# Shaping a nanobody against a bacterial UPF0102 protein

The starting design was a nanobody that sat with all three binding loops against its target, the bacterial UPF0102 protein F3059_09285. Every structure and binding change here came from a computer model's assessment of the interface, not from measurement.

Target: MADHNELGEKGEEIALQHLEKNGFEILDTNWRFGKDEIDIIARKSDELIIVEVKTRINEYFGDPEEFVSTGKQKRLIKAANAYIEEKDLDLETRFDVIAIILNSKYQKINHIEEAFGPQW

Starting nanobody, numbered sequentially: QVQLVESGGGVVQPGRSLRLSCAASGFTFSRYIMGWYRQAPGKQRELVASITSSGKFTNYADSVKGRFTISRDNSKNTMYLQMNSLKPEDTAVYYCAKLRFVLGPGADYWGQGTQVTVSS

Predicted complex (target, then binder):
Amino acid sequence: MADHNELGEKGEEIALQHLEKNGFEILDTNWRFGKDEIDIIARKSDELIIVEVKTRINEYFGDPEEFVSTGKQKRLIKAANAYIEEKDLDLETRFDVIAIILNSKYQKINHIEEAFGPQW
Amino acid sequence: QVQLVESGGGVVQPGRSLRLSCAASGFTFSRYIMGWYRQAPGKQRELVASITSSGKFTNYADSVKGRFTISRDNSKNTMYLQMNSLKPEDTAVYYCAKLRFVLGPGADYWGQGTQVTVSS
């Protein structure tokens, strides 16, 4: 059985290829802010796209909220703000999830655009 | 130049309904989070409702939950606020606003406003 690091690394590679194939410009990967990490940061059509990649062996994926907890959402928003400030960007931000099922039989990609919104 | 033009305000009796519209121009409407603010006499402007760029997620102030519905039509660059079961406490100038995801609930731009008065 592949360990979770190998599965996650393969999933991130699949997500990168998917994004590039669909016209996204990859800006950064595994970008760290304190204890937090953004898996993929991309740009398309004057939007900054913050991508969380989730990779599983089994086919069950629930609602997008089940992939990214409310606490993780807040941390990703904070990290995205730090990235925008560091890079002096003038782009509106969108948060996507790429859910990947990867096992010995097949590979499925579910790209959930705008997976969560701001909570105010 | 960003322009936000509100319409649909008026004087109505308690319990009645109004529908506000916001016509947007000078930016790519479909890329931005939009919201409605209101300002009652002698009070600070408050966020009433917000809607994500796709319309997928909405948020409401507690005082209007269940009575107000925010929506948008990206093909027409227009946002709406359906206001049902109006109360005298809803009397205010209502403003359409362009919001930012990363900086929190603050508005970048808002219009001149439309007056809503709820009284017998």
């Amino acid at each position: 059985m592949a360990d979770h690091n190998e599965l996650g690394e393969k999933g991130e590679e699949i997500a990168l290829q998917h994004l590039e194939k669909n016209g996204f410009e990859i800006l950064d990967t595994n970008w760290r802010f304190g204890k937090d990490e953004i898996d993929i940061i991309a740009r398309k059509s004057d939007e900054l796209i913050i991508v969380e990649v989730k990779t599983r062996i089994n086919e069950y994926f629930g609602d997008p909220e089940e992939f990214v907890s409310t606490g993780k959402q807040k941390r990703l928003i904070k990290a995205a703000n730090a990235y925008i400030e560091e890079k002096d960007l003038d782009l509106e931000t969108r948060f996507d999830v790429i859910a990947i099922i990867l096992n010995s039989k097949y590979q499925k990609i579910n790209h959930i655009e705008e997976a969560f919104g701001p909570q105010w | 130049q960003v322009q936000l033009v509100e319409s649909g305000g008026g004087v109505v009796q308690p319990g009645r309904s109004l529908r506000l519209s916001c016509a947007a121009s000078g930016f790519t409407f479909s890329r931005y989070i939009m919201g409605w603010y209101r300002q009652a006499p002698g009070k600070q402007r408050e966020l009433v409702a917000s809607i994500t760029s796709s319309g997928k997620f909405t948020n409401y102030a507690d005082s209007v939950k269940g009575r107000f519905t925010i929506s948008r039509d990206n093909s027409k660059n227009t946002m709406y606020l359906q206001m049902n079961s109006l109360k005298p406490e809803d009397t205010a100038v209502y403003y359409c606003a362009k919001l930012r995801f990363v900086l929190g609930p603050g508005a970048d731009y808002w219009g001149q406003g439309t007056q809503v008065t709820v009284s017998s």

In CDR1, Arg31 and Tyr32 lay against target Glu47 and Glu92, respectively. In CDR2, Thr52, Ser54 and Lys56 hydrogen-bonded to target Glu114. CDR3 set Phe101 and Val102 on a largely hydrophobic patch including target Ile77, Ile84 and Phe95, while binder Ile33, Leu47, Ser50, Leu99 and Pro105 surrounded the target's Trp120.

## S54N, K56R and L99R

The first mutant brought a large predicted loss. It could not be placed reliably, so its contacts were unknown. Charged Arg99 may have been a poor replacement for leucine against target Trp120, but the other substitutions also put hydrogen bonds to target Glu114 at risk.

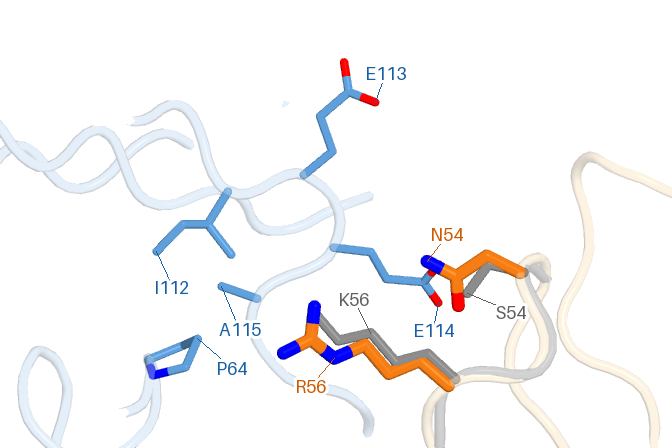
K56R and S54N are overlaid on the earlier pose near target Glu113 and Glu114, with old side chains gray, new ones orange and target residues blue. Only one of the repeated predictions is pictured each time, with dashes for its possible hydrogen bonds; some don't hold up in repeat predictions, and the text doesn't count them.

## R31S, L99R and F101L

This trio was predicted to be severely damaging, and again the pose was uncertain. Arg99 was a recurring suspect, though shrinking Phe101 also removed an aromatic ring that had rested on target Ile77, Phe95 and Pro118.

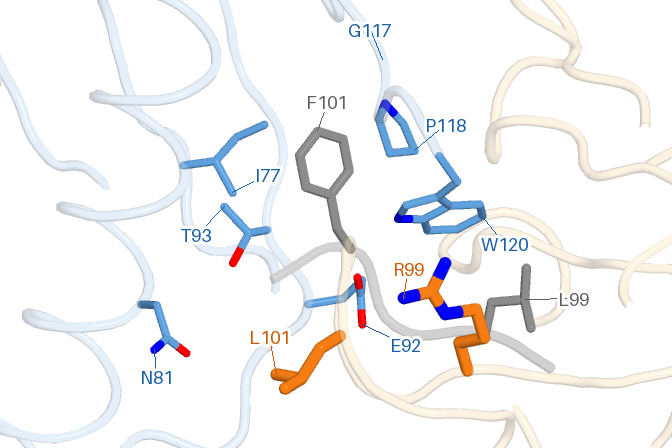
F101L and L99R are overlaid on the earlier pose near target Ile77, Pro118 and Trp120.

## R31H and R100V

Predicted binding was weaker with this pair. His31 lost arginine's hydrogen bond to the backbone of target Ser45, and Val100 found no stable partner where arginine had grazed target Glu92 and Trp120. Binder Leu99 also left Trp120, and binder Phe101 lost its backbone bond to Glu92, suggesting that CDR3 had shifted.

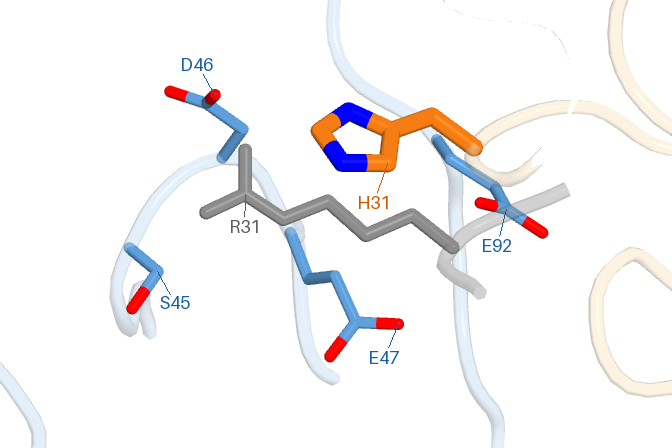
R31H is shown beside target Ser45, Asp46 and Glu47.

## S54N and R100H

These substitutions were predicted to destabilize the complex. Ser54 had hydrogen-bonded to target Glu114, whereas Arg100 had hardly reached the target. With no dependable pose, the cause stayed open.

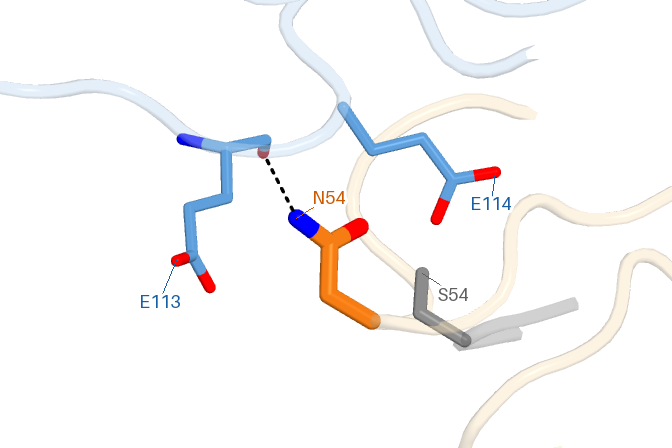
S54N is shown beside target Glu113 and Glu114.

## Y32S and S53G

This pair gave a predicted gain and became the current lead. Ser32 only brushed target Glu92, where tyrosine had packed, and Gly53 gave up serine's faint contact with target Glu114. The contacts did not explain the gain, though smaller residues may have let the loops settle more comfortably.

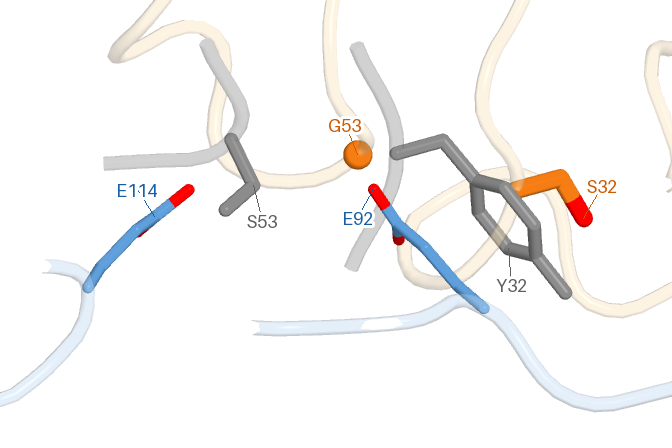
Y32S and S53G appear with target Glu92 and Glu114.

## R31H and V102H

The two histidines were predicted to be tolerated, but offered no advantage and were not kept. His31 lost the salt bridge that arginine made to target Asp46 in the current lead, while binder Thr28 gained a hydrogen bond there. His102 exchanged packing on target Asn81, Thr93 and Phe95 for a backbone bond to Asn81. These trades may have balanced out.

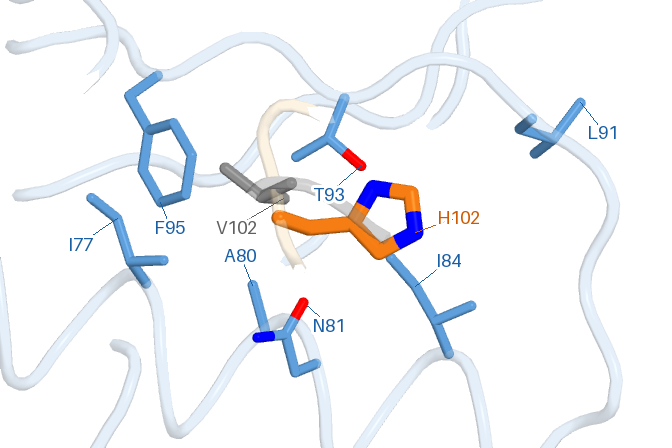
V102H is shown among target Asn81, Thr93 and Phe95.

## T52E and L103T

Predicted binding fell sharply for this mutant, and no reliable pose emerged. Thr52 had rested on target Pro118, and Leu103 on target Gln119. A glutamate near target Glu114 may have been repelled, though lost packing could also have mattered.

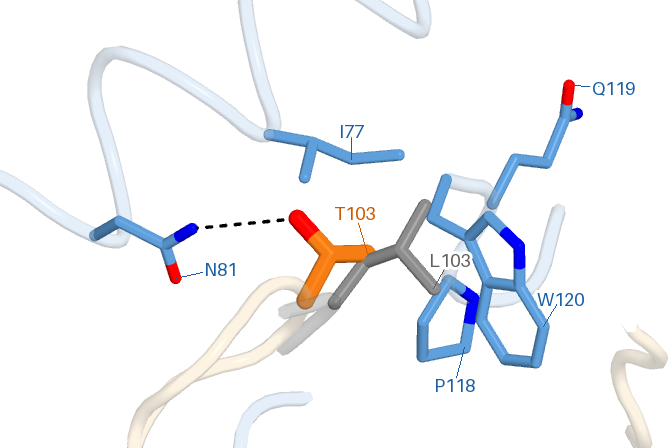
L103T appears near target Pro118, Gln119 and Trp120.

## I33H and K56H

These substitutions left predicted binding about level, and the current lead stood. Where isoleucine had only grazed them, His33 packed against target Glu92 and Pro118, adding a backbone bond to Glu92. His56, like lysine, hydrogen-bonded to target Glu114. Binder Val102 lost its packing on target Asn81, perhaps offsetting the new contacts.

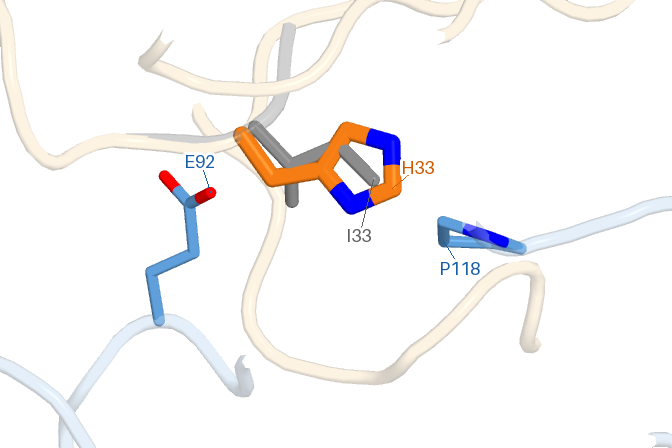
I33H is shown with target Glu92 and Pro118.

## T52S and F101H

A large predicted loss followed this pair. Serine lacked the methyl group of Thr52, which had lain against target Pro118, and histidine was more polar than Phe101, which by then only skimmed target Asn81. Without a trustworthy pose, neither could be singled out.

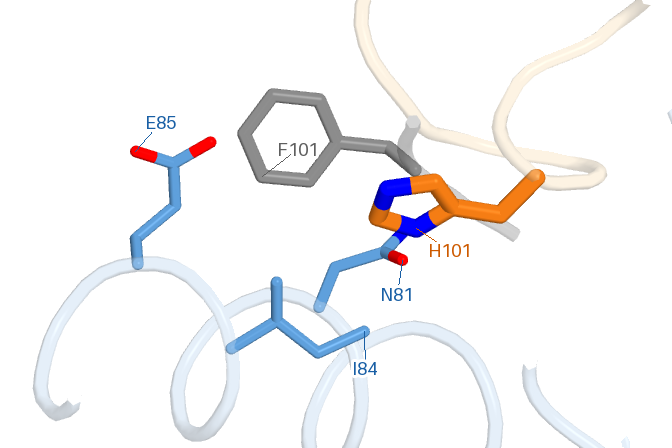
F101H appears beside target Asn81, Ile84 and Glu85.

## R31S and I33Y

This combination was predicted to be advantageous, and both substitutions joined the current lead. Tyr33 turned isoleucine's glancing contacts into packing on target Glu92 and Pro118, with a backbone bond to Glu92. Ser31 surrendered the salt bridge to target Asp46. The broad ring plausibly helped, although histidine had made similar contacts without a net gain.

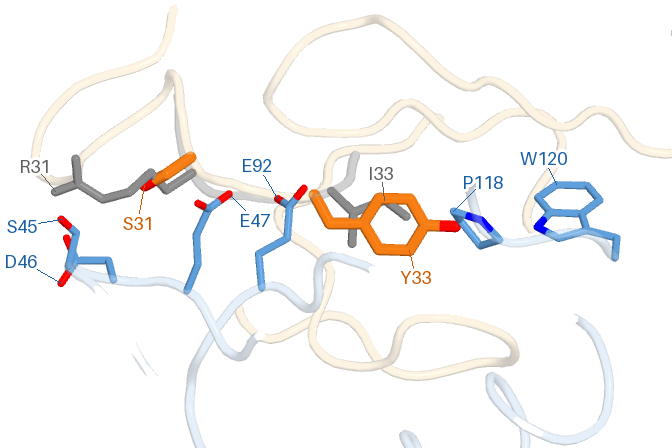
R31S and I33Y are shown with target Asp46, Glu47, Glu92 and Pro118.

## S50W, S54H and V102Y

These three larger side chains were predicted to destabilize the complex greatly. Trp50 still touched target Trp120 but lost serine's hydrogen bond, while His54 stayed on target Glu114. Tyr102 held target Asn81 but abandoned valine's contacts with target Ile77, Thr93, Phe95 and Pro118, suggesting that the ring fitted poorly.

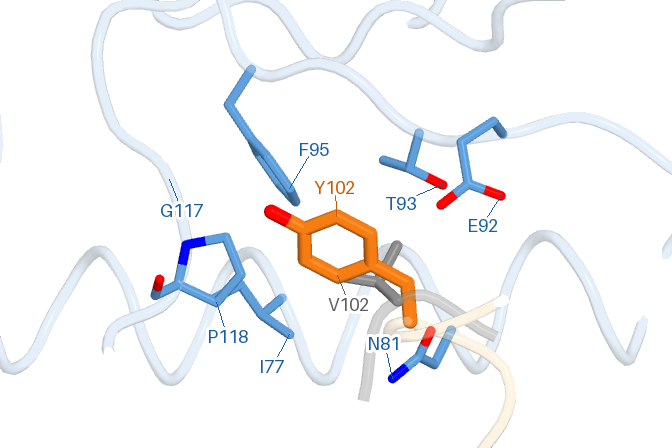
V102Y appears among target Ile77, Asn81, Thr93 and Phe95.

## G53R and V102T

Predicted binding was far weaker here, with no credible pose. Gly53 had made a backbone bond to target Glu92, and arginine may have crowded that approach. Threonine kept valine's shape but brought a hydroxyl to a mostly nonpolar patch.

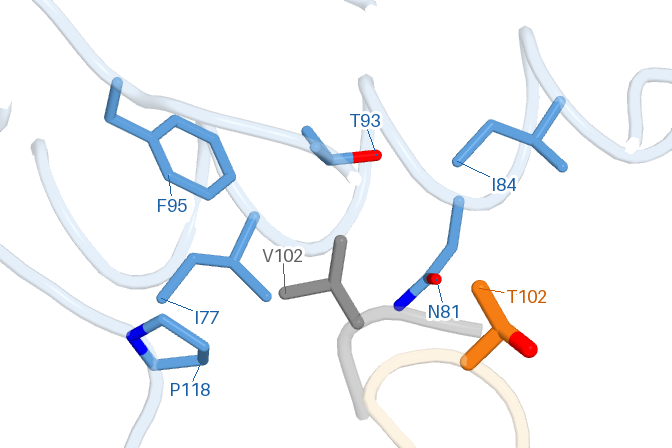
V102T is shown among target Ile77, Thr93, Phe95 and Pro118.

## Y33L, G53S and F101L

This mutant was predicted to be strongly damaging. Leu33 and Ser53 both lost their predecessors' backbone bonds to target Glu92. Leu101 moved off target Ile84 and Glu85 toward target Thr93 and Phe95, possibly competing with binder Val102, which lost its bond to target Asn81.

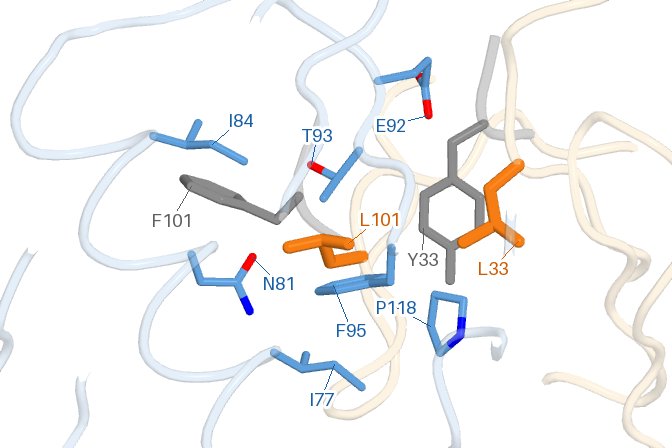
F101L and Y33L appear with target Asn81, Glu92, Phe95 and Pro118.

## S50N, G53D and D108L

Together these produced a steep predicted loss. Asp53 replaced glycine's bond to target Glu92 with a negative charge near target Glu47 and Glu114, a likely source of repulsion. Asn50 lost the hydrogen bond to target Trp120. Any relief from removing Asp108 near target Asp90 was evidently insufficient.

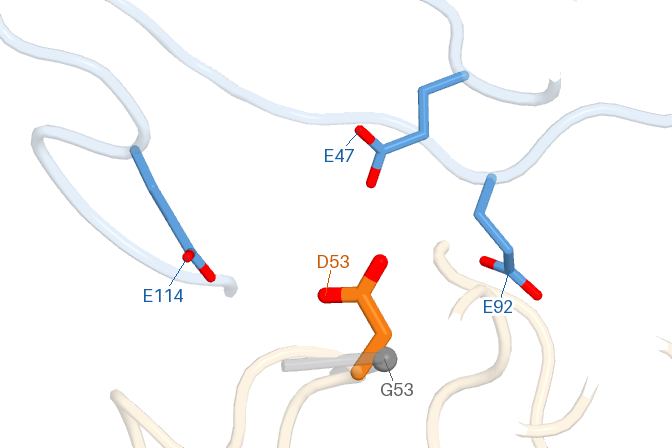
G53D is shown near target Glu47, Glu92 and Glu114.

## Y33D and S54K

The two charged residues made predicted binding much weaker. Lys54 traded serine's hydrogen bond to target Glu114 for a salt bridge to target Glu47. Asp33 lost tyrosine's packing and faced the like charge of target Glu92, probably the greater cost.

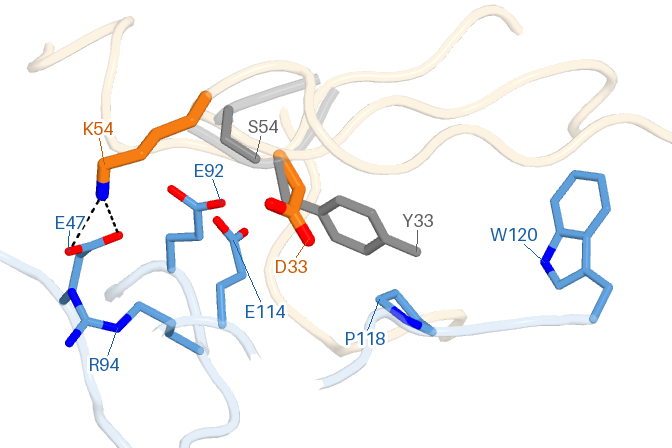
Y33D and S54K appear with target Glu47, Glu92 and Glu114.

## S31A, T52N and R100I

This set was predicted to destabilize the complex severely. Position 31 remained peripheral, but Asn52 lost threonine's bond to target Glu114 and its packing on target Pro118. In the current lead, Arg100 formed a salt bridge to target Asp88 and bonded to the backbone of target Leu89. Isoleucine could do neither.

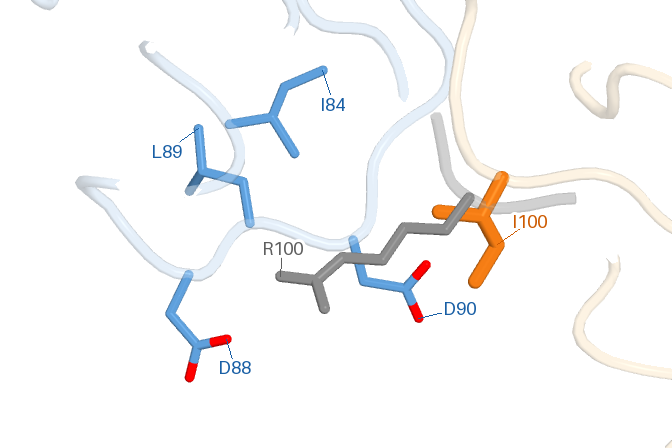
R100I is shown near target Asp88, Leu89 and Asp90.

## K56R, V102L and G104P

This trio delivered a large predicted gain and became the current lead. Leu102 gave up target Phe95 but kept valine's other contacts and added packing on target Ala80, Asn81 and Ile84. Arg56 held target Glu114 as lysine had. Pro104, like glycine, made no lasting contact, but may have stiffened CDR3. Leucine's longer reach was an attractive explanation, though it was not tested alone.

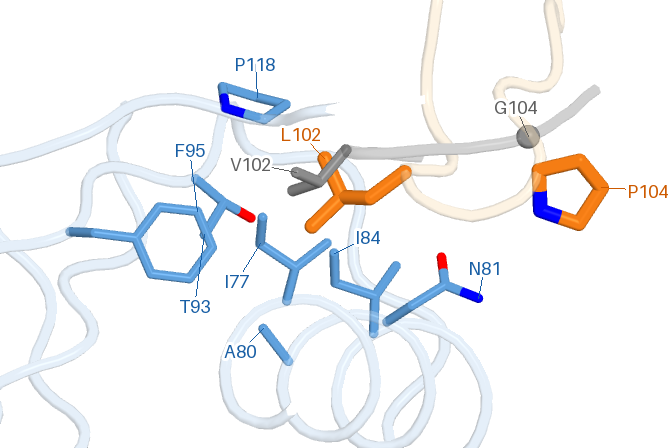
V102L and G104P appear with target Ile77, Ala80, Asn81 and Ile84.

## S32Y and L102V

Restoring these two starting residues was predicted to be highly damaging. Tyr32 lost serine's backbone bond to target Glu92, and Val102 retained only a light touch on target Asn81. Binder Arg100 also lost its salt bridge to target Asp88. The result supported Ser32 and Leu102 as a pair without separating their contributions.

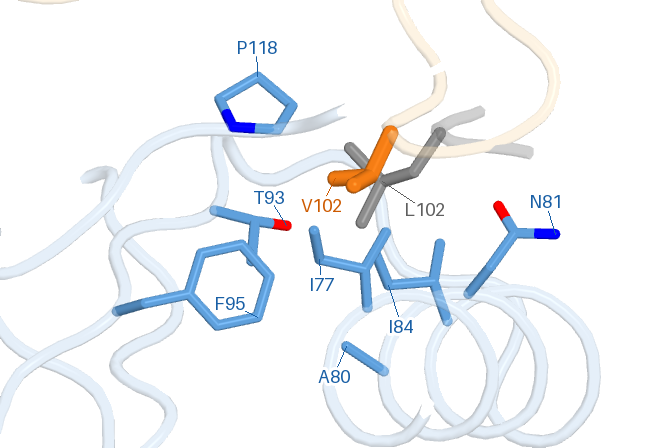
L102V is shown among target Ile77, Ala80, Asn81 and Ile84.

## R31S, Y32S, I33Y, S53G, K56R, V102L and G104P together

The best design carried these seven substitutions, with a confidently modelled interface and far stronger predicted binding than the start.

Final nanobody: QVQLVESGGGVVQPGRSLRLSCAASGFTFSSSYMGWYRQAPGKQRELVASITGSGRFTNYADSVKGRFTISRDNSKNTMYLQMNSLKPEDTAVYYCAKLRFLLPPGADYWGQGTQVTVSS

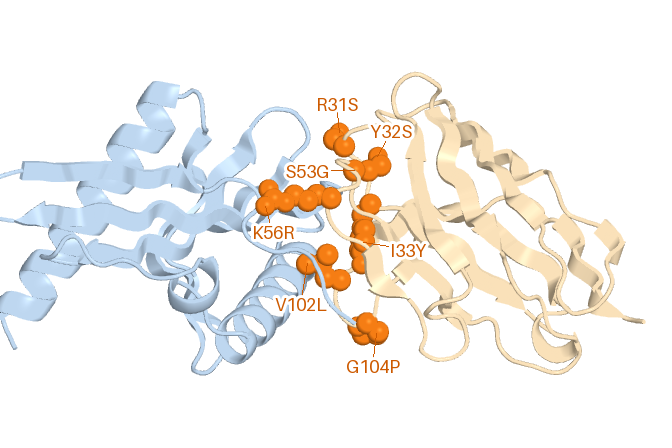
The final complex shows the target in pale blue and the binder in pale orange, with side chains changed from the start as orange spheres.

So what did this target want? Because substitutions always came in groups, each preference was an inference. In CDR3, the predictions favored leucine at 102, reaching target Ile77, Ala80 and Ile84, phenylalanine at 101 against target Ile84 and Glu85, and arginine at 100 facing target Asp88.

In the other loops, they favored small residues at 32 and 53, making backbone bonds to target Glu92, with aromatic Tyr33 and compact Thr52 on target Pro118. Hydrogen-bond donors, Ser54 and Arg56, suited target Glu114, while binder Ser50, Leu47 and Pro105 cradled target Trp120.

The predictions went against mutants that put arginine at 99, enlarged Ser50, Gly53 or Ser54, or replaced Thr52, Arg100 or Phe101. They also disfavored those with acidic side chains at binder positions 33, 52 or 53, facing a target surface already rich in glutamate.